# Swapping side chains on an antibody against sirohydrochlorin cobaltochelatase

An arginine on a beta strand is the landmark of this site, with a helix rich in charged residues running alongside. The target is sirohydrochlorin cobaltochelatase from Methanomicrobia, and the binder is an antibody Fv. Every structure and every change in binding here is computed, not measured.

Target sequence: MEREKFGLLVVGHGSSMPYNKELIEEIAGKISRRLPDAVTRTGFMNINSPTIKDGIDSFKGTGVRKIVVFPLFLARGVHTTEDVPRLIGLKEGQKRIAYNGYDIIYADPLGPDDLIAELSCRRIKQAIEVNGS

Starting antibody: VH: EVQLVESGGGLVQPGGSLRLSCAASGFSVDDYAMHWVRQAPGKGLEWVASIYSLNGEIYYADSVKGRFTISADTSKNTAYLQMNSLRAEDTAVYYCAREKSEVPFTGNLAYWGQGTLVTVSS VL: DIQMTQSPSSLSASVGDRVTITCRASQSVSSQLAWYQQKPGKAPKLLIYSTSTLQSGVPSRFSGSRSGTDFTLTISSLQPEDFATYYCQQIGYSSGITLTFGQGTKVEIK

Structure prediction before any mutation:
Amino acid sequence: MEREKFGLLVVGHGSSMPYNKELIEEIAGKISRRLPDAVTRTGFMNINSPTIKDGIDSFKGTGVRKIVVFPLFLARGVHTTEDVPRLIGLKEGQKRIAYNGYDIIYADPLGPDDLIAELSCRRIKQAIEVNGS
Amino acid sequence: EVQLVESGGGLVQPGGSLRLSCAASGFSVDDYAMHWVRQAPGKGLEWVASIYSLNGEIYYADSVKGRFTISADTSKNTAYLQMNSLRAEDTAVYYCAREKSEVPFTGNLAYWGQGTLVTVSS
Amino acid sequence: DIQMTQSPSSLSASVGDRVTITCRASQSVSSQLAWYQQKPGKAPKLLIYSTSTLQSGVPSRFSGSRSGTDFTLTISSLQPEDFATYYCQQIGYSSGITLTFGQGTKVEIK
């Protein structure tokens, strides 16, 4: 059974330094490789391009009708509960909206997860190994 | 190190065909959007076609739609441009380019080959 | 249809001069604008992406900015290696993906 393609907009904060944009784009590429049924784009809240609006517009001509907006943030906060939702017209508590002819689904941020803890431990052990002999 | 090497250019008569190759090293052609950009002698840059082969996204400039076909072969790590029904105005150096990041279609062409010349002349 | 119009088409300048090149979009476009440098017989080289971010290895004398539909490349103090042709390029999404280059600006030694 062939799955219908969907749009995936990976959202980052944006920064005057290139590091945030480069990180977000690298992670989005890794996600795209793991989700080949997704048409993957990025969007940034501030400073960097594409903007979230530009990112949503980039799905024109792709044939997707549904877009998942995924905020690549560690935790819930003002950006995930207010700023990103406001930019796409979501109201408090909404996870789905029609926007510019698309069916938009707003995903949760990463949050607490055992995989994040596992990665953190690897970084901590690496730091001890390099500096702690 | 990222390298792109174009080949397959040459002299061809109007109405003829050529296939250009872009051999990639230092990355997998699946992982990045790949682009063909051409430059007619003494003229500016013109985008021709793009492919993101991981999910099958393909886009063409209006000037080449129906005549040119972009493709990629992951086993050879090579992108191709099949050019049919060639016209004098297709005469150009053809560059292969890769985007900066793995997320496709940000439009930042960070890596370029040295180009291959296509001359369409009677 | 988005057109990218560069001005000037050419300019003459001396080493040490401040050089400004403008790229105007025919309508409102994505903030994803890039600048390229090309020397005769060579492939283009990415200088600036996302309107204002310097590519790795590009000297800080290069900068990019935007005001509305006007995008600007500035070279604060021209060096001998900066004599080249410069292109802006944007990506459009209105009918699928399109990449559009400006016509180019040739920077020549006076």

Numbering runs sequentially along each chain. At the start, that arginine, target R41, forms a salt bridge with heavy-chain E57, while target R33 pairs with heavy-chain D31. Each mutant is built on and compared with the baseline, the best design so far.

## Heavy-chain L54G

L54, in CDR-H2, packs against target R33. Swapping it for glycine appears beneficial to predicted binding, and L54G joins the baseline.

G54 only grazes target P36, but heavy-chain N55 now packs against that proline, while light-chain S31 loses a backbone hydrogen bond to target S49. Glycine's small size and flexibility may let the loop settle more comfortably.

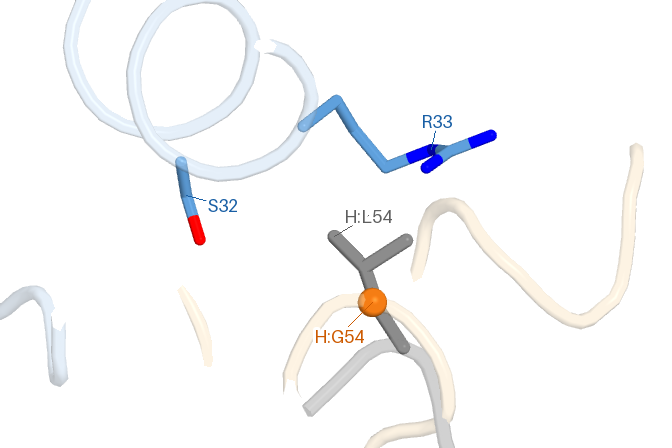
Heavy-chain L54G beside target S32 and R33, with the old side chain gray, the new one orange and the target's residues blue. These views use one predicted model apiece and draw its polar contacts as dashes; the text goes by what most predictions agree on, which may be fewer bonds.

## Heavy-chain N55M

Besides packing on target P36, N55 makes a backbone hydrogen bond to K5 and bonds to the backbone of A38. Predicted binding by the methionine mutant trails the baseline badly.

No reliable bound structure emerges. Methionine is longer and lacks asparagine's amide, so it probably cannot keep the bond to A38.

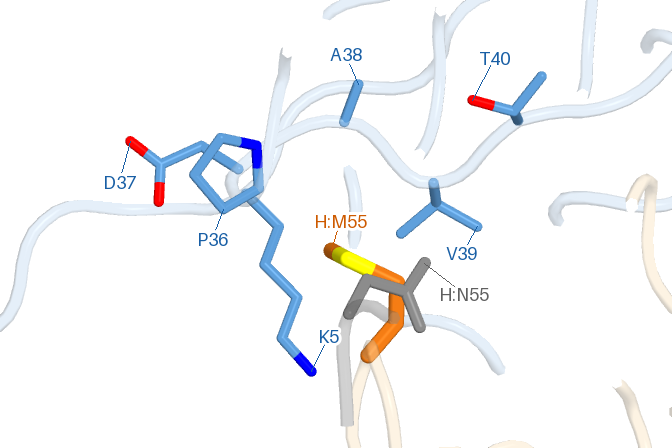
Heavy-chain N55M with target K5 and P36 through T40.

## Heavy-chain Y52W

Y52, also in CDR-H2, hydrogen-bonds to target S32. With tryptophan, the modelled interface is likely worse than the baseline's.

W52 still bonds to S32 and adds packing against R33, so the contacts don't explain the decline.

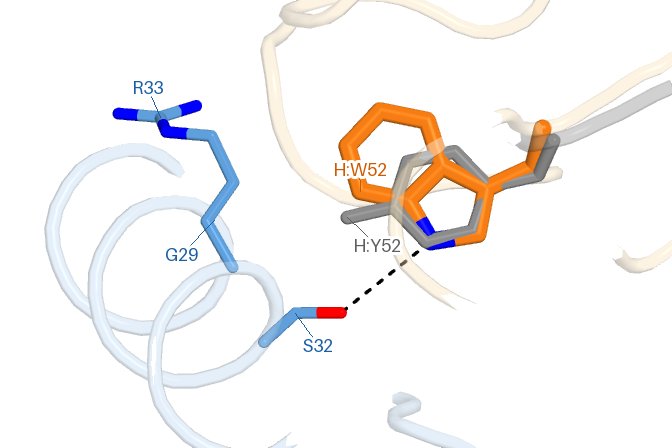
Heavy-chain Y52W near target G29, S32 and R33.

## Heavy-chain F105W

F105, in CDR-H3, just brushes target R41. This swap appears highly detrimental to computed binding.

The mutant has no convincing placement on the target. The larger ring may crowd R41 or disturb its own loop.

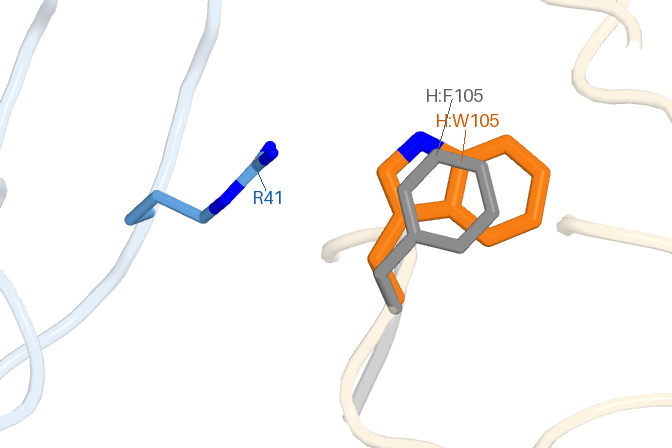
Heavy-chain F105W next to target R41.

## Heavy-chain G54I/F105Y and light-chain Y93S

Heavy-chain G54 and F105 lightly touch target P36 and R41 respectively, and light-chain Y93 packs on target S58. Predicted binding falls far behind the baseline.

The complex is too uncertain to yield contacts. Added bulk at either heavy-chain position could be responsible, but the three swaps can't be separated.

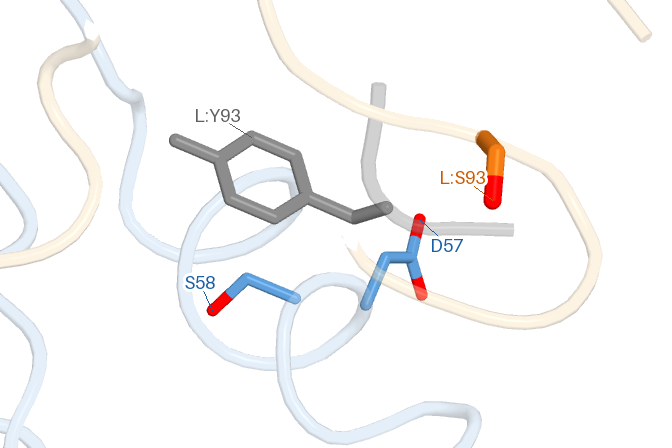
Light-chain Y93S, overlaid on the baseline's pose, with target D57 and S58.

## Heavy-chain G54R/E102W and light-chain Q32W

Heavy-chain G54 skims target P36, heavy-chain E102 rests on G29, and light-chain Q32 packs against S49 and P50. The modelled interface is likely much worse than the baseline's.

No dependable binding arrangement appears. Three large side chains may be more than this surface can accommodate.

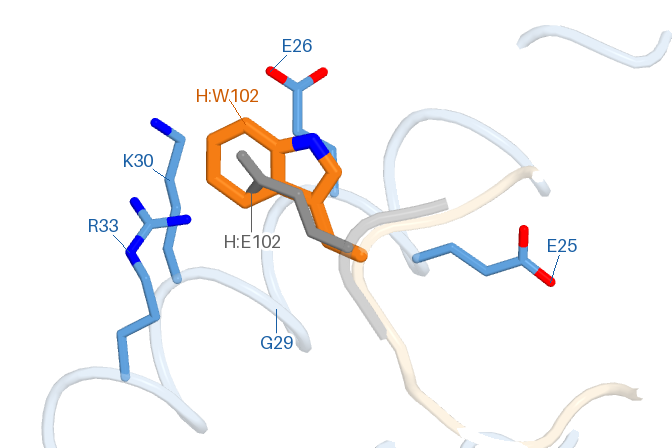
Heavy-chain E102W among target E25, E26, G29, K30 and R33.

## Heavy-chain D30Q/V103W and light-chain Q32R

Heavy-chain D30 has no consistent partner, whereas V103 nestles among target E25, A28, R41 and T42. Light-chain Q32 lies against target S49 and P50. Together, the swaps appear severely detrimental to predicted binding.

The antibody's position becomes uncertain. Tryptophan in valine's snug space between helix and strand is a plausible culprit, though untested alone.

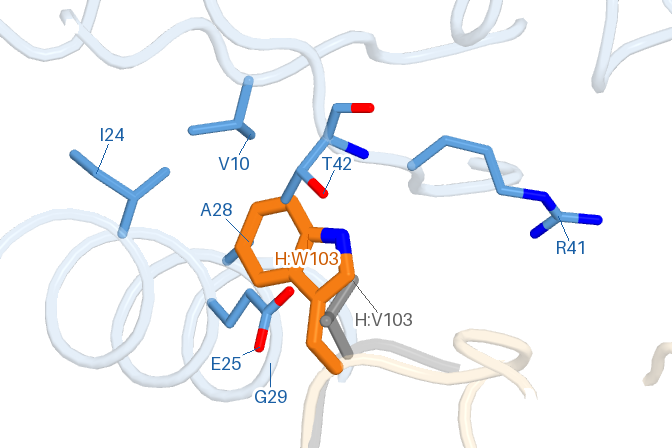
Heavy-chain V103W, overlaid on the baseline's pose, with target V10, I24, E25, A28, G29, R41 and T42.

## Light-chain S94Q

S94, in CDR-L3, makes glancing contact with target K60. Predicted binding by the mutant resembles that of the baseline, which stays unchanged.

Glutamine touches K60 just as lightly, suggesting a peripheral position with room to spare. Elsewhere, heavy-chain E57 picks up packing against target V39.

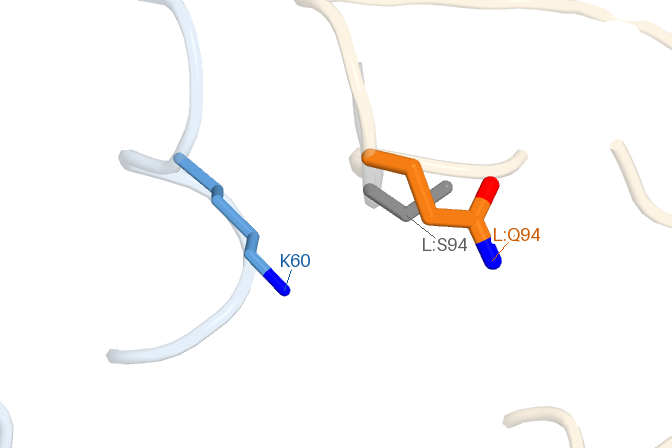
Light-chain S94Q beside target K60.

## Heavy-chain G54D and light-chain S95H/G96D

Heavy-chain G54 grazes target P36. Light-chain S95 brushes target G61, and G96 shares a backbone-to-backbone hydrogen bond with K60. The computed interface is likely far poorer than the baseline's.

No trustworthy complex results. Replacing two glycines may deny the loops the shapes they need, although the histidine could also contribute.

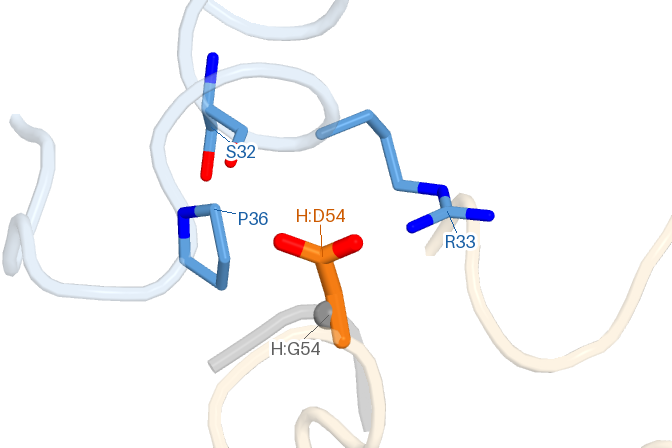
Heavy-chain G54D, overlaid on the baseline's pose, with target S32, R33 and P36.

## Heavy-chain G54N/N55M and light-chain S50E

Heavy-chain G54 sits by target P36, and N55 engages K5, P36 and A38. Light-chain S50 lightly touches target K21 and S49. The combination appears very harmful to predicted binding.

Again the docking is unresolved. N55M did this alone, so we learn little about its companions.

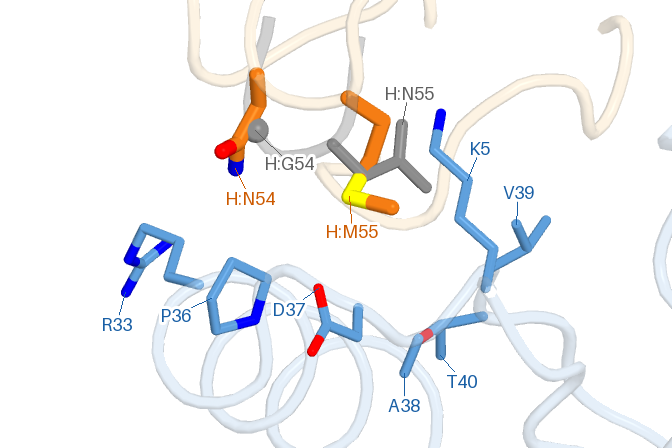
Heavy-chain G54N/N55M with target K5, R33 and P36 through T40.

## Heavy-chain S101E

S101, in CDR-H3, makes only faint contact with target E25 in this baseline. Predicted binding by the glutamate mutant lags far behind.

There is no credible bound structure to inspect, but charge repulsion is a reasonable guess: target E22, E25 and E26 form an acidic patch here.

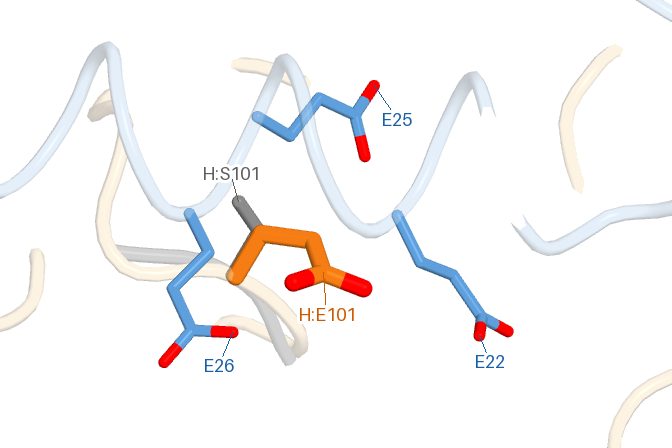
Heavy-chain S101E facing target E22, E25 and E26.

## Heavy-chain P104A

P104 skims target S32, T40 and R41. With alanine, the modelled interface is likely worse than the baseline's.

A104 keeps the light contacts with T40 and R41 but loses S32, while light-chain S31 regains its bond to target S49. Proline's rigidity may matter more than its contacts, by holding CDR-H3 in shape.

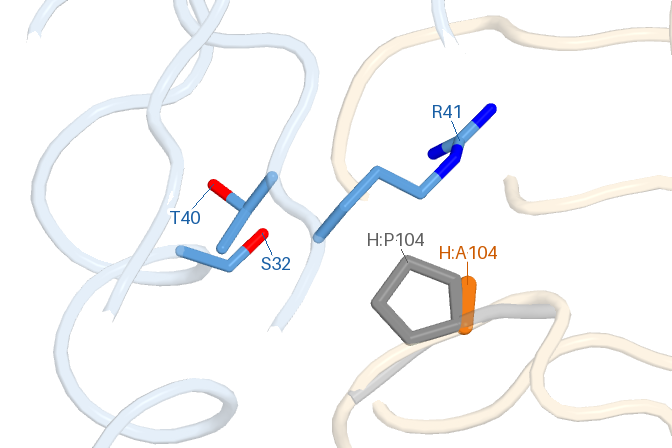
Heavy-chain P104A near target S32, T40 and R41.

## Heavy-chain E102L

E102 packs against target G29, on the helix. Leucine appears beneficial to predicted binding, and the swap enters the baseline.

L102 spreads across target E26, G29 and K30. Heavy-chain S101 now hydrogen-bonds to target E25, and V103 forms a backbone-to-backbone bond with it. Leucine probably suits the flat spot at G29 and the nonpolar stems of its neighbors, while removing a negative charge near the acidic patch.

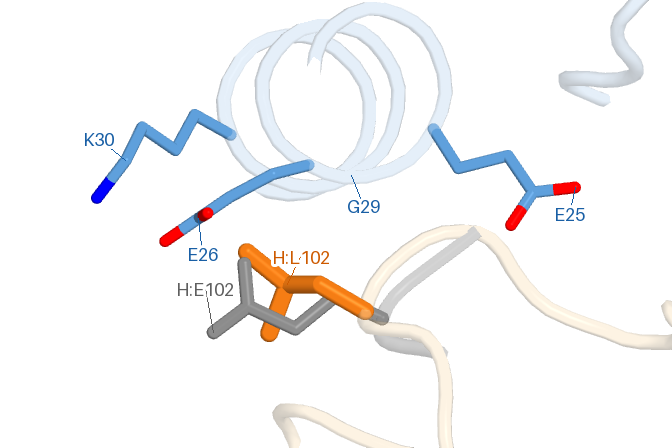
Heavy-chain E102L against target E25, E26, G29 and K30.

## Heavy-chain A33V and light-chain Q32E/Y93S

Heavy-chain A33 has no steady target contact. Light-chain Q32 packs on target S49 and P50, with a backbone hydrogen bond to S49, and Y93 packs on S58. Predicted binding surpasses the baseline, and all three swaps are kept.

Light-chain E32 retains the packing, hydrogen-bonds to S49 and adds a salt bridge with target K21. S93 still packs on target S58 and bonds to the backbones of S58 and K60. Heavy-chain V33 remains without a steady partner. The new polar contacts could explain the gain, but no swap earns individual credit. Y93S also appeared in a mutant predicted to be far worse, showing how little a combination reveals about each member.

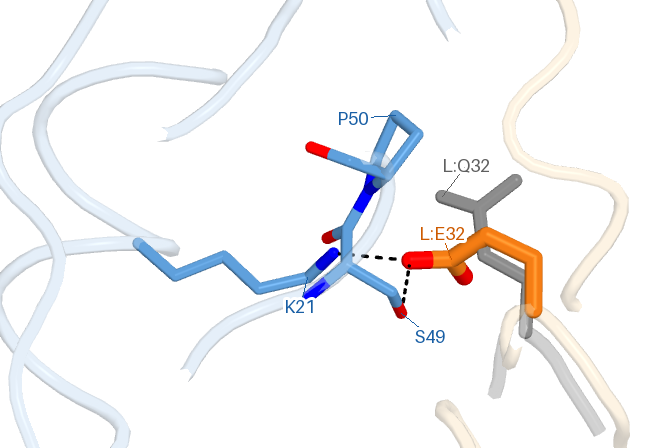
Light-chain Q32E with target K21, S49 and P50.

## The resulting antibody

The best design carries heavy-chain A33V/L54G/E102L and light-chain Q32E/Y93S. Its predicted binding is far better than the starting antibody's, and its interface is modelled with confidence.

Final sequences: VH: EVQLVESGGGLVQPGGSLRLSCAASGFSVDDYVMHWVRQAPGKGLEWVASIYSGNGEIYYADSVKGRFTISADTSKNTAYLQMNSLRAEDTAVYYCAREKSLVPFTGNLAYWGQGTLVTVSS VL: DIQMTQSPSSLSASVGDRVTITCRASQSVSSELAWYQQKPGKAPKLLIYSTSTLQSGVPSRFSGSRSGTDFTLTISSLQPEDFATYYCQQIGSSSGITLTFGQGTKVEIK

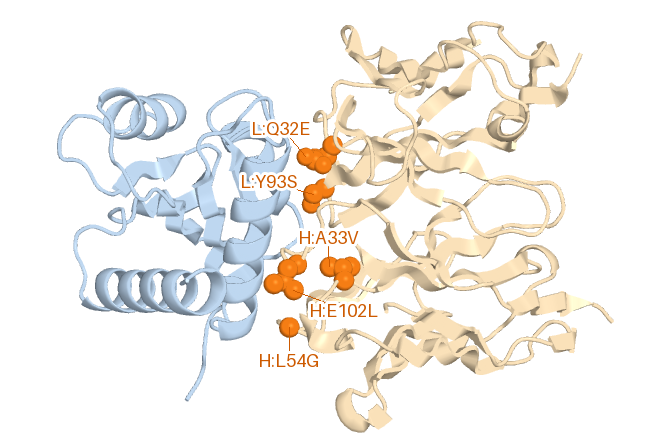
The whole final complex, with the target pale blue, the antibody pale orange and side chains that differ from the start as orange spheres.

## What this target wants

The predictions favor a compact, largely nonpolar CDR-H3: leucine at heavy-chain 102 over target G29, valine at 103 between helix and strand, proline at 104 and phenylalanine at 105 against R41. Serine at 101 suits target E25.

Around that core, acidic side chains meet the target's positive charges: heavy-chain D30 and D31 at R33, heavy-chain E57 at R41, and light-chain E32 at K21. CDR-H2 fares best with tyrosine at 52, glycine at 54 and asparagine at 55. Light-chain Y49, S50 and S93 supply further hydrogen bonds, while light-chain 94 accepts serine or glutamine.

The predictions argue against tryptophan at heavy-chain 52 or 105, methionine at 55, alanine at 104, and a negative charge at 101 facing the target's glutamates.